User: The target is an anaphase-promoting complex subunit 10-like protein from Palaemonidae, a family of shrimps. The complex it is named for tags cell-cycle proteins for destruction. What are the sequences, and what does the site look like?
Target: MTSLSSSELPGEDQDKFDVGKDAVWSVSSYQEGYGVEELTDPSLHTYWKSSGPLPHQVNIQFKKKTTLDDVWLYVDCNMDKANTPSKVAIRCGRDFNHLQEVKVVNLPKPTGWVLIPLYDPEGKYIKAKVLQIAVLSVLGIGRNACIRCIKVHSPAESNNDAIEA
Starting binder, a 74-residue minibinder: MKKYHIRIGPSYLELMREVVREHPELAERFARFERALRRSGRGGLYVSSSGFPSPAEAEEGLAALQEIRRLIAQ

Backbone model:
């Protein structure tokens, strides 16, 4: 969480590609007026808010098998208090019935953009058709989660998609 | 029926249109789905179950969407 400020945008200093922009996004639950489309809105005044039980899920399906570099989450305990995610899992696979857990991240007091690098056990890039971000817990006693933005990037060097090789 | 809220990227929507051209049995169902699409104030495309005239039509829209997504993902 170092070197980031409110004036910096995820991925801009490395020319990474935003692969979430053209994907299909769905959520496990939502409150009216705080739906899935808020997650791709760069305005940090809006947010998705869940309404169902934990764990909450953000499900992302790409057009094709996609090389992934990182996920950025905007989560802020000063704004969202008890509804702030405190533990998230990142899962990837060929479809939502064949997910593998890539990473679990604890967020004890998040205050803005959180960078989550993605890699397999050998340290290589992950290739996936689907990505799931699961909120496993929140800071408060309640169960609902707020996330203000999610960005998903592929590496700058993979814009030609090495899957064909 | 279960409520849903789905955001669809613009180039994914174009891919859906291409699939439907090759699968004319989906054309009428997709046309109803496309009529339920809304733009957010910030330009995103989304569909919700409440955007259909009835719960039955919302269910049919979701089924059509999922079938097209399956064809794309194969």
């Amino acid at each position: 969480m170092t070197s980031l400020s409110s004036s910096e945008l995820p991925g801009e200093d490395q020319d990474k590609f935003d692969v979430g922009k053209d994907a299909v996004w769905s959520v496990s639950s939502y409150q009216e007026g705080y739906g899935v489309e808020e997650l791709t809105d760069p305005s940090l005044h809006t947010y998705w808010k869940s309404s169902g039980p934990l764990p909450h899920q953000v499900n992302i399906q790409f057009k094709k098998k996609t090389t992934l570099d990182d996920v950025w989450l905007y989560v802020d305990c000063n704004m969202d208090k008890a509804n702030t995610p405190s533990k998230v899992a990142i899962r990837c696979g060929r479809d939502f019935n064949h997910l593998q857990e890539v990473k679990v991240v604890n967020l004890p007091k998040p205050t803005g953009w959180v960078l989550i690098p993605l890699y397999d056990p050998e340290g290589k890039y992950i290739k996936a058709k689907v990505l799931q971000i699961a909120v496993l817990s929140v800071l408060g006693i309640g169960r609902n989660a707020c996330i203000r933005c999610i960005k998903v990037h592929s590496p700058a060097e993979s814009n030609n998609d090495a899957i064909e090789a | 029926m279960k409520k849903y809220h789905i955001r669809i990227g613009p180039s994914y929507l174009e891919l859906m249109r291409e699939v439907v051209r090759e699968h004319p049995e989906l054309a009428e169902r997709f046309a109803r789905f496309e009529r339920a699409l809304r733009r957010s104030g910030r330009g995103g495309l989304y569909v919700s179950s409440s955007g259909f005239p009835s719960p039955a039509e919302a269910e049919e829209g979701l089924a059509a969407l999922q079938e097209i997504r399956r064809l794309i993902a194969q």

Expert: The site combines a strand (Val24 to Val27), a short helical stretch (Val36, Glu37, Thr40) and nearby loops that include Lys21, Asp22, Tyr30 and Lys63. It therefore offers greasy patches, charges of both signs and exposed backbone. All structures and effects here are computed, from a structure prediction model's interface score, and none has been tested by experiment.

User: The first candidate is R42L + Y46I. In the reference, the binder's loop residue Arg42 pairs with the target's Asp41, and Tyr46, on a strand, rests against Glu37. What do the swaps do?

Expert: Together they are predicted to be beneficial, so both carry forward. Leu42 gives up the salt bridge and makes only slight contact with Lys21, Thr40 and Pro42, while Ile46 still touches Glu37. Binder residue Ile8 also gains contact with Val24. The lost salt bridge would not suggest a gain, and the pair cannot be separated, so neither swap earns the credit.

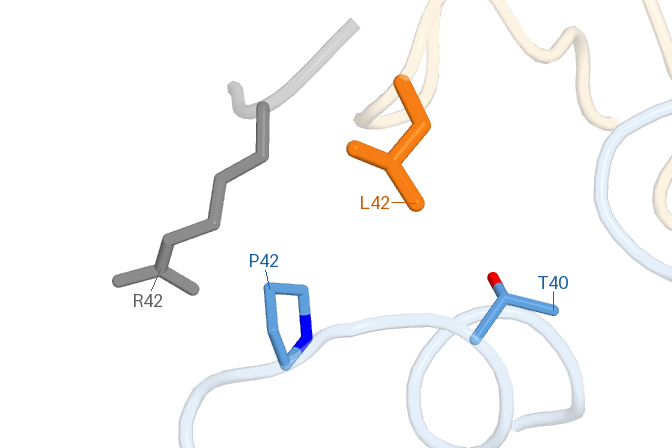
R42L in close-up, with the old side chain gray, the new one orange, and the target's Thr40 and Pro42 blue. Only one of the repeated predictions is pictured each time, with dashes for its possible hydrogen bonds; only those that persist from model to model count as bonds in the text.

User: Next is H5V + I72E. His5 is on the binder's first strand, touching Tyr30, Gly35, Val36 and Glu37 and hydrogen-bonding to Glu37. Ile72, on the last helix, only grazes Lys63. Does the candidate hold up?

Expert: No, it is computed to be strongly unfavorable, and the reference stays. The model no longer places the binder reliably, so there are no new contacts to compare. Valine cannot replace histidine's side-chain hydrogen bond, which may contribute, but the blame could equally lie with I72E.

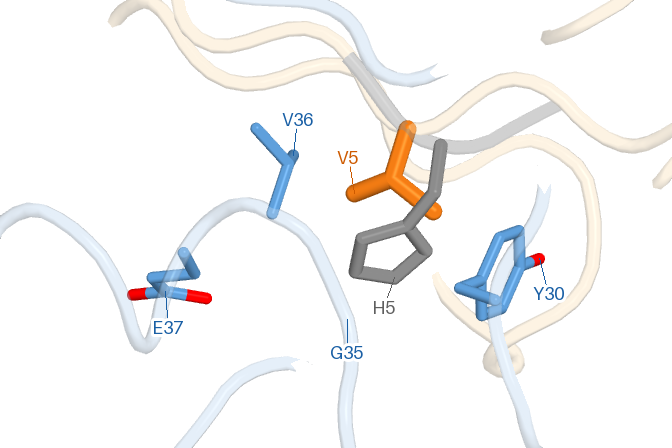
H5V in close-up, with the target's Tyr30, Gly35, Val36 and Glu37.

User: What about H5D alone, which puts a negative charge at that same strand position?

Expert: This swap is predicted to strengthen binding, and Asp5 joins the reference. It keeps contact with Tyr30 and Val36 and trades the hydrogen bond to Glu37 for one from its side chain to the backbone of Val36. Elsewhere, the binder's Ser40 now hydrogen-bonds to Glu37, while Ile8 loses Val24. A small polar side chain that can reach exposed backbone probably suits this spot.

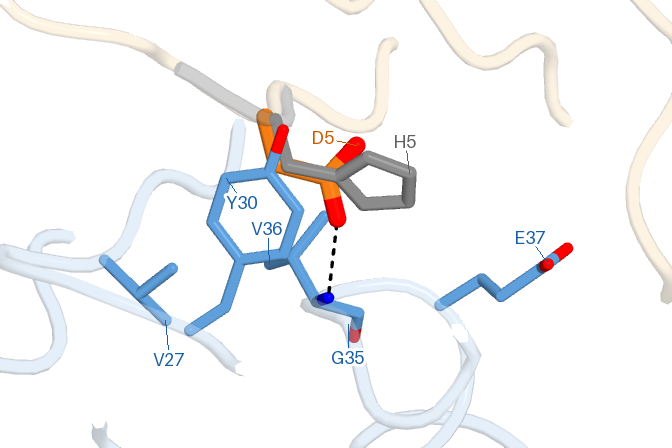
H5D in close-up, with the target's Val27, Tyr30, Gly35, Val36 and Glu37.

User: Now R7Q + L15A. Arg7, on the first strand, hydrogen-bonds through its side chain to the backbone of Lys21 and to Thr40, and pairs backbone to backbone with Trp25. Leu15, on the first helix, covers Lys63. What happens?

Expert: The candidate is computed to be unfavorable, so the reference is unchanged. The binder moves to another surface: Gln7 now meets Lys103, Val105, Val114 and Leu115, and Ala15 has no lasting contact. Both swaps shorten a side chain that held the original site, but the pair doesn't show which one matters more.

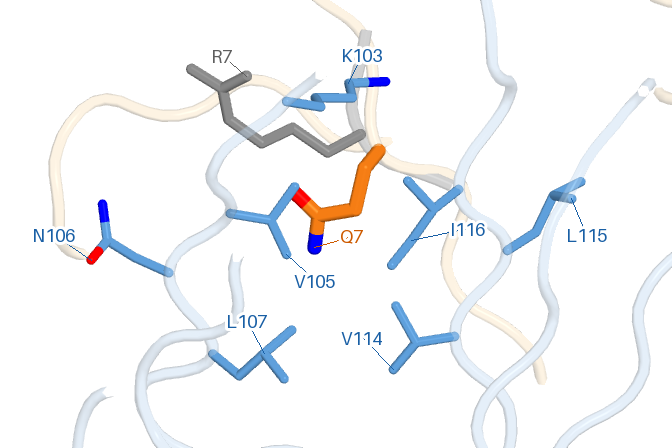
R7Q in close-up, with the target's Lys103, Val105, Asn106, Leu107, Val114, Leu115 and Ile116.

User: R69L is on the binder's last helix, where Arg69 lies against Val24 and hydrogen-bonds to Gln61. Can leucine do that job?

Expert: It is predicted to be beneficial, and Leu69 is carried forward. Leucine keeps the Val24 contact but gives up the hydrogen bond to Gln61. Pro10 gains contact with Asp22 and Tyr12 with Ala23, while Ser11 loses some of its contact with Asp22 and Lys63. A plausible reason is that an uncharged, greasy side chain is a better partner for a valine.

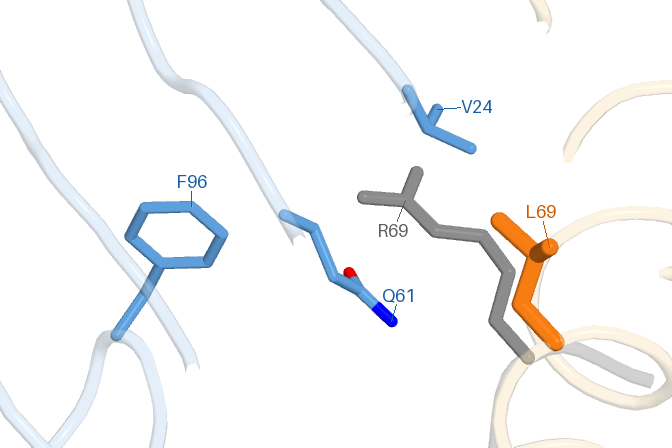
R69L in close-up, with the target's Val24, Gln61 and Phe96.

User: The next candidate is D5R, which reverses the charge at position 5. How does arginine compare with the aspartate there?

Expert: It is predicted to be neutral, so Asp5 stays. Arg5 still touches Tyr30 and Val36 and forms a salt bridge with Glu37, but the hydrogen bond to Val36's backbone is gone. Lys3 picks up a salt bridge with Glu32, while Arg38 and Ser40 both let go of Glu37. New charge pairing seems to replace contacts rather than add to them.

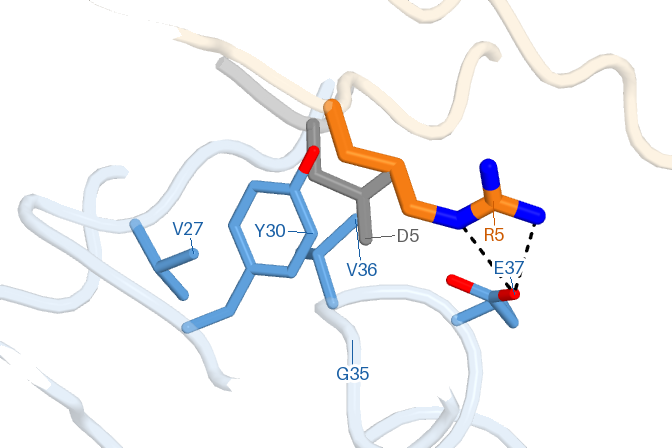
D5R in close-up, with the target's Val27, Tyr30, Gly35, Val36 and Glu37.

User: R7M tests position 7 alone, with a long side chain that has no charge. Is length enough?

Expert: Apparently not, as the swap is predicted to weaken binding, and Arg7 remains. Met7 keeps the backbone pairing with Trp25 and lies against Trp25, Val36, Glu37 and Thr40. What it loses is the side-chain hydrogen bonding to Lys21's backbone and to Thr40, which methionine can't supply in the same way. That loss is the likeliest reason.

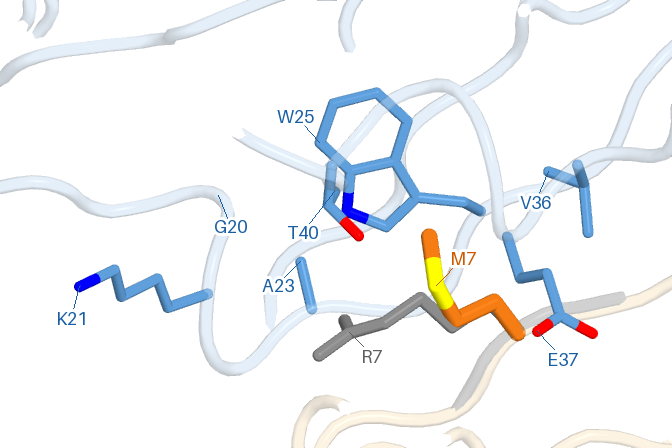
R7M in close-up, with the target's Gly20, Lys21, Ala23, Trp25, Val36, Glu37 and Thr40.

User: G9N changes a loop glycine that pairs backbone to backbone with Ala23. Could asparagine add something there?

Expert: It adds contacts, yet the swap is computed to be highly unfavorable, and Gly9 stays. Asn9 reaches Lys21's backbone and touches Asp22, and Tyr12 gains Phe62. In exchange, the pairing with Ala23 disappears, as do Ser11's hydrogen bonds to Asp22. Glycine has no side chain to accommodate, so the larger residue probably disturbs a close fit.

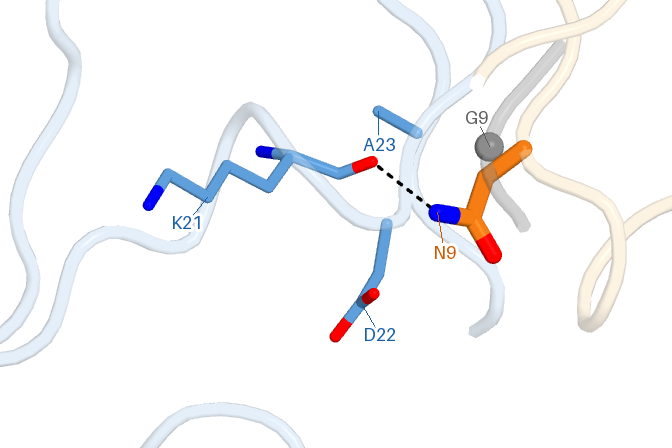
G9N in close-up, with the target's Lys21, Asp22 and Ala23.

User: Then L15F + R38F. Leu15 covers Lys63 from the first helix, and Arg38, on the second strand, forms a salt bridge with Glu37. What do two aromatic residues do?

Expert: The pair is predicted to be neutral, so neither is kept. Phe15 still covers Lys63, while Phe38 has no lasting contact with the target. Arg7 gains contact with Trp25 and Glu37 but loses its hydrogen bond to Thr40. Losing Arg38's salt bridge carries no visible net cost here, though one swap could be masking the other.

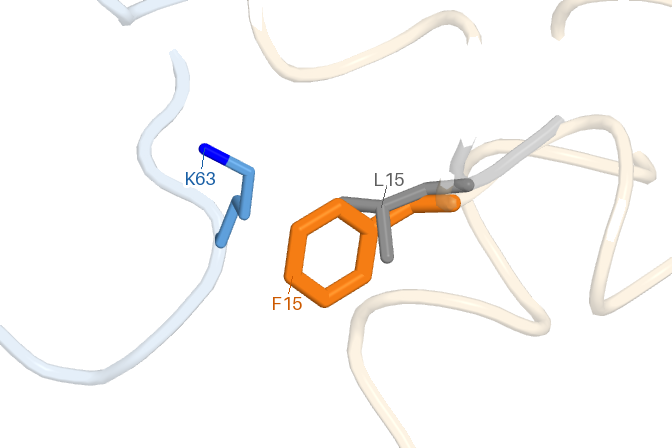
L15F in close-up, with the target's Lys63.

User: I46V trims the strand residue that touches Glu37. Does the smaller side chain matter?

Expert: The computed effect is negligible, and Ile46 stays. Val46 makes the same contact with Glu37, and nothing else at the interface changes notably. The two side chains are both greasy and close in size, which fits the result.

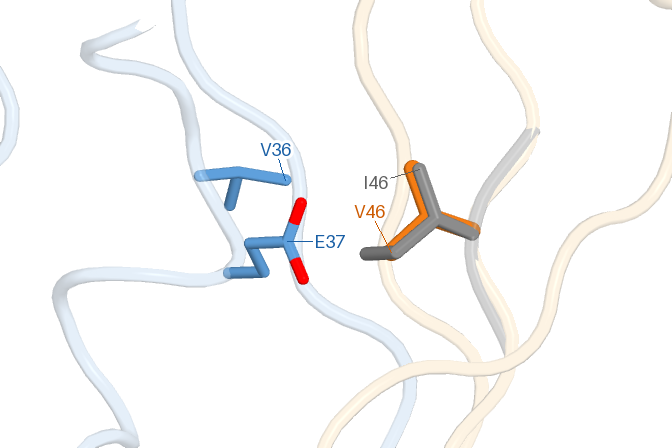
I46V in close-up, with the target's Val36 and Glu37.

User: With I46R, the same position gets a positive charge facing Glu37. Is that an improvement?

Expert: It is predicted to be neutral as well, leaving the reference as it was. Arg46 does form a salt bridge with Glu37, but Arg38 loses its own. One arginine appears to take over from another, with no net gain in charge pairing.

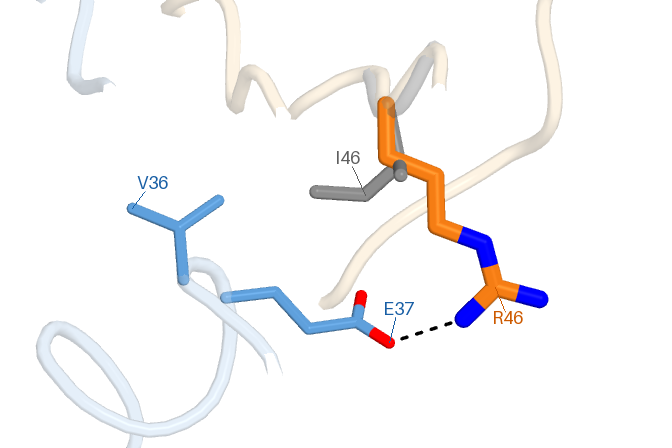
I46R in close-up, with the target's Val36 and Glu37.

User: S48T adds a little bulk on the third strand, where Ser48 makes only slight contact with Tyr30. Does that help?

Expert: No real change is predicted, so Ser48 stays. Thr48 does settle against Tyr30 more fully, but the extra contact is presumably too small to count.

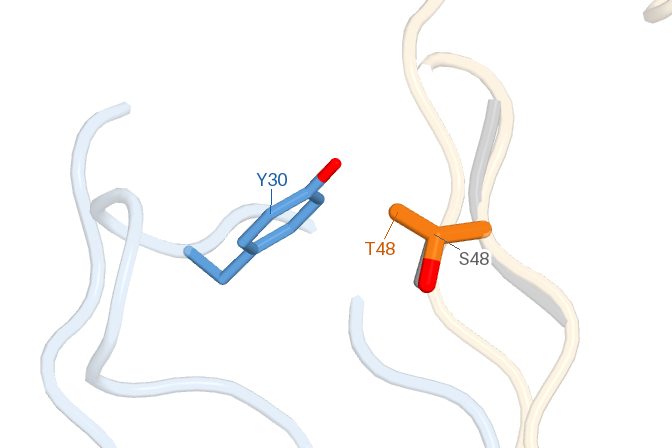
S48T in close-up, with the target's Tyr30.

User: D5R + S11D returns to position 5 and adds a change at Ser11, which starts the first helix and hydrogen-bonds to Asp22 and Lys63. What does the model make of it?

Expert: The candidate is predicted to be neutral, and the reference holds. Arg5 again forms a salt bridge with Glu37, while Arg38 and Ser40 lose their contacts with it. Asp11 keeps its backbone hydrogen bond to Asp22 but loses Lys63 and sits near a like charge. Tyr12 gains hydrogen bonds to Asp22 and to Phe62's backbone, which may offset that.

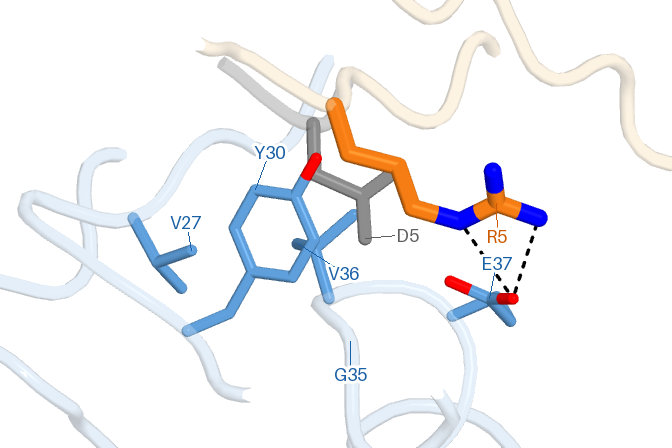
D5R in close-up, in the candidate that also carries S11D, with the target's Val27, Tyr30, Gly35, Val36 and Glu37.

User: R7Q now comes without L15A. Does glutamine do better by itself?

Expert: It is still computed to be unfavorable, and Arg7 stays. This time the binder remains at the site. Gln7 keeps the backbone pairing with Trp25 and the hydrogen bond to Thr40, but loses the one to Lys21's backbone. Being polar is evidently not enough, and glutamine's shorter reach is a likely reason.

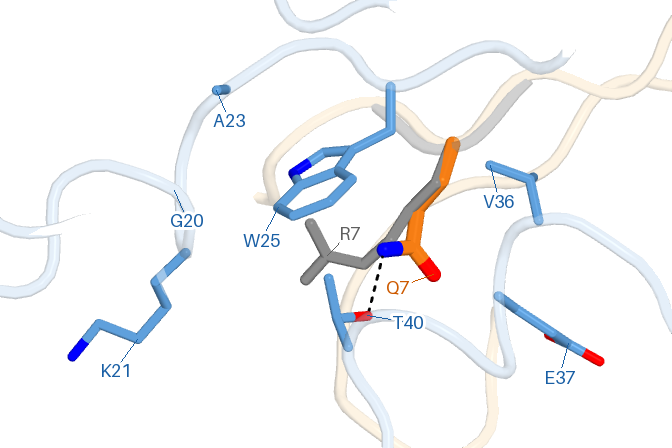
R7Q in close-up, with the target's Gly20, Lys21, Ala23, Trp25, Val36, Glu37 and Thr40.

User: And R7V, which is both short and greasy?

Expert: Binding is predicted to weaken greatly, so the reference is unchanged. Val7 retains the backbone pairing with Trp25 and touches Val36 and Glu37, but both of arginine's side-chain hydrogen-bond partners, Lys21's backbone and Thr40, are lost. Valine has neither the length nor the polarity to replace them.

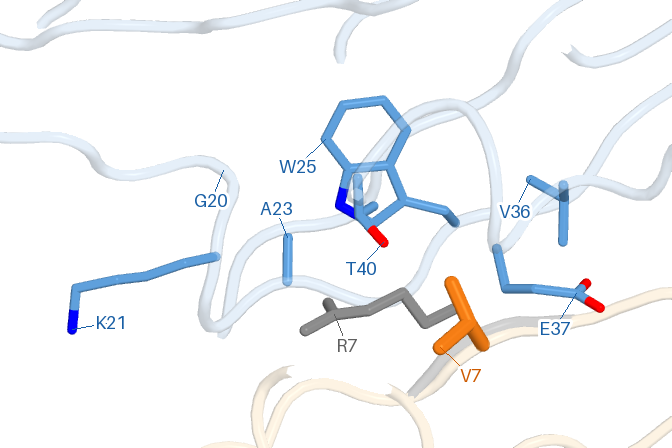
R7V in close-up, with the target's Gly20, Lys21, Ala23, Trp25, Val36, Glu37 and Thr40.

User: K3E + I46L pairs a charge reversal in the loop near Tyr30 with another greasy residue at position 46. Any effect?

Expert: None to speak of: the pair is predicted to be neutral, and neither swap is adopted. Glu3 makes the same slight contact with Tyr30 as Lys3, and Leu46 still touches Glu37. Arg38 loses its salt bridge with Glu37, again without a visible penalty.

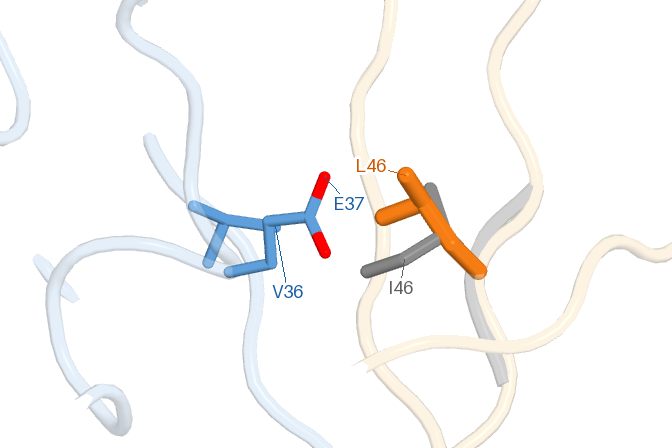
I46L in close-up, with the target's Val36 and Glu37.

User: R38M removes that salt bridge directly. Does it matter by itself?

Expert: Apparently little, since the swap is predicted to be neutral, and Arg38 stays. Met38 has no lasting contact with the target. Arg7 gains Trp25, Ile8 gains Val24 and Leu42 gains Asp41, which may make up for the lost charge pair.

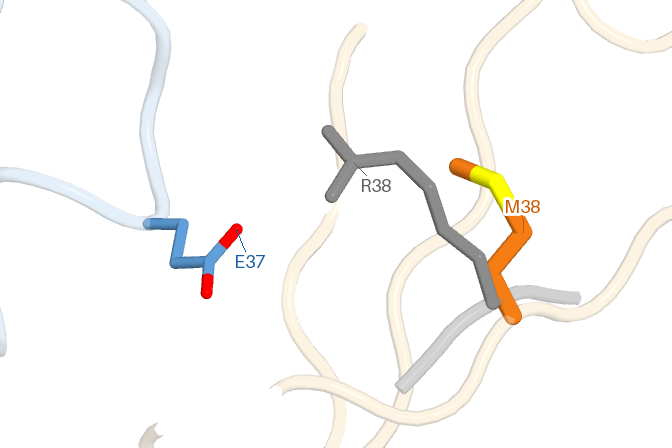
R38M in close-up, with the target's Glu37.

User: Which design finishes as the best?

Expert: It is the reference set by R69L, which carries H5D, R42L, Y46I and R69L. It is predicted to be far better than the starting design, with a confidently modelled interface.
Final binder: MKKYDIRIGPSYLELMREVVREHPELAERFARFERALRRSGLGGLIVSSSGFPSPAEAEEGLAALQEILRLIAQ

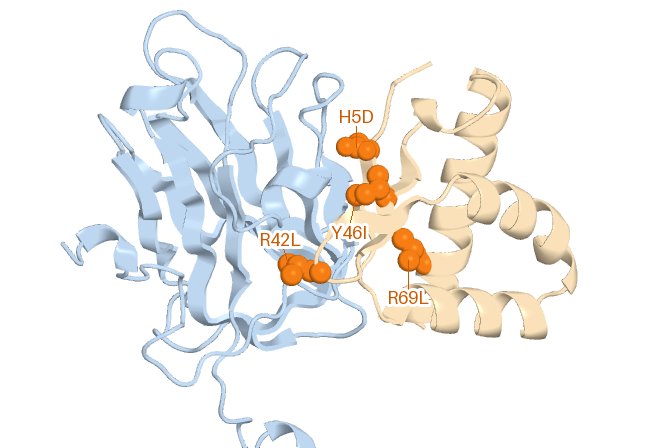
The whole final complex, with the target pale blue, the binder pale orange, and the side chains that differ from the start as orange spheres.

User: So what does this target want from a binder?

Expert: The predictions favor arginine at position 7 above all. Methionine, glutamine and valine all score worse there, and all lose the side-chain hydrogen bond to Lys21's backbone, even though the backbone pairing with Trp25 survives when each is tried alone. Position 9 favors glycine, which pairs with Ala23; asparagine, the only alternative tried, is heavily penalized.

At position 5, aspartate is predicted to beat histidine, and arginine does about as well as aspartate. Valine is a risk there, though it was only tried alongside I72E. Position 69 favors leucine against Val24 over an arginine that also reaches Gln61.

Other positions look forgiving. Next to Glu37, position 46 accepts isoleucine, valine or arginine, and leucine also passes in a pair. Arg38's salt bridge to the same glutamate seems dispensable. At position 15, leucine or phenylalanine can cover Lys63, while alanine is doubtful, having only been tried with R7Q. The gain from R42L + Y46I can't be assigned to either swap.

What to avoid, then, is giving up Arg7's hydrogen bonds for greasy contact, crowding the loop at Gly9, or counting on extra salt bridges to Glu37, which in these predictions tend to replace existing contacts without improving the design.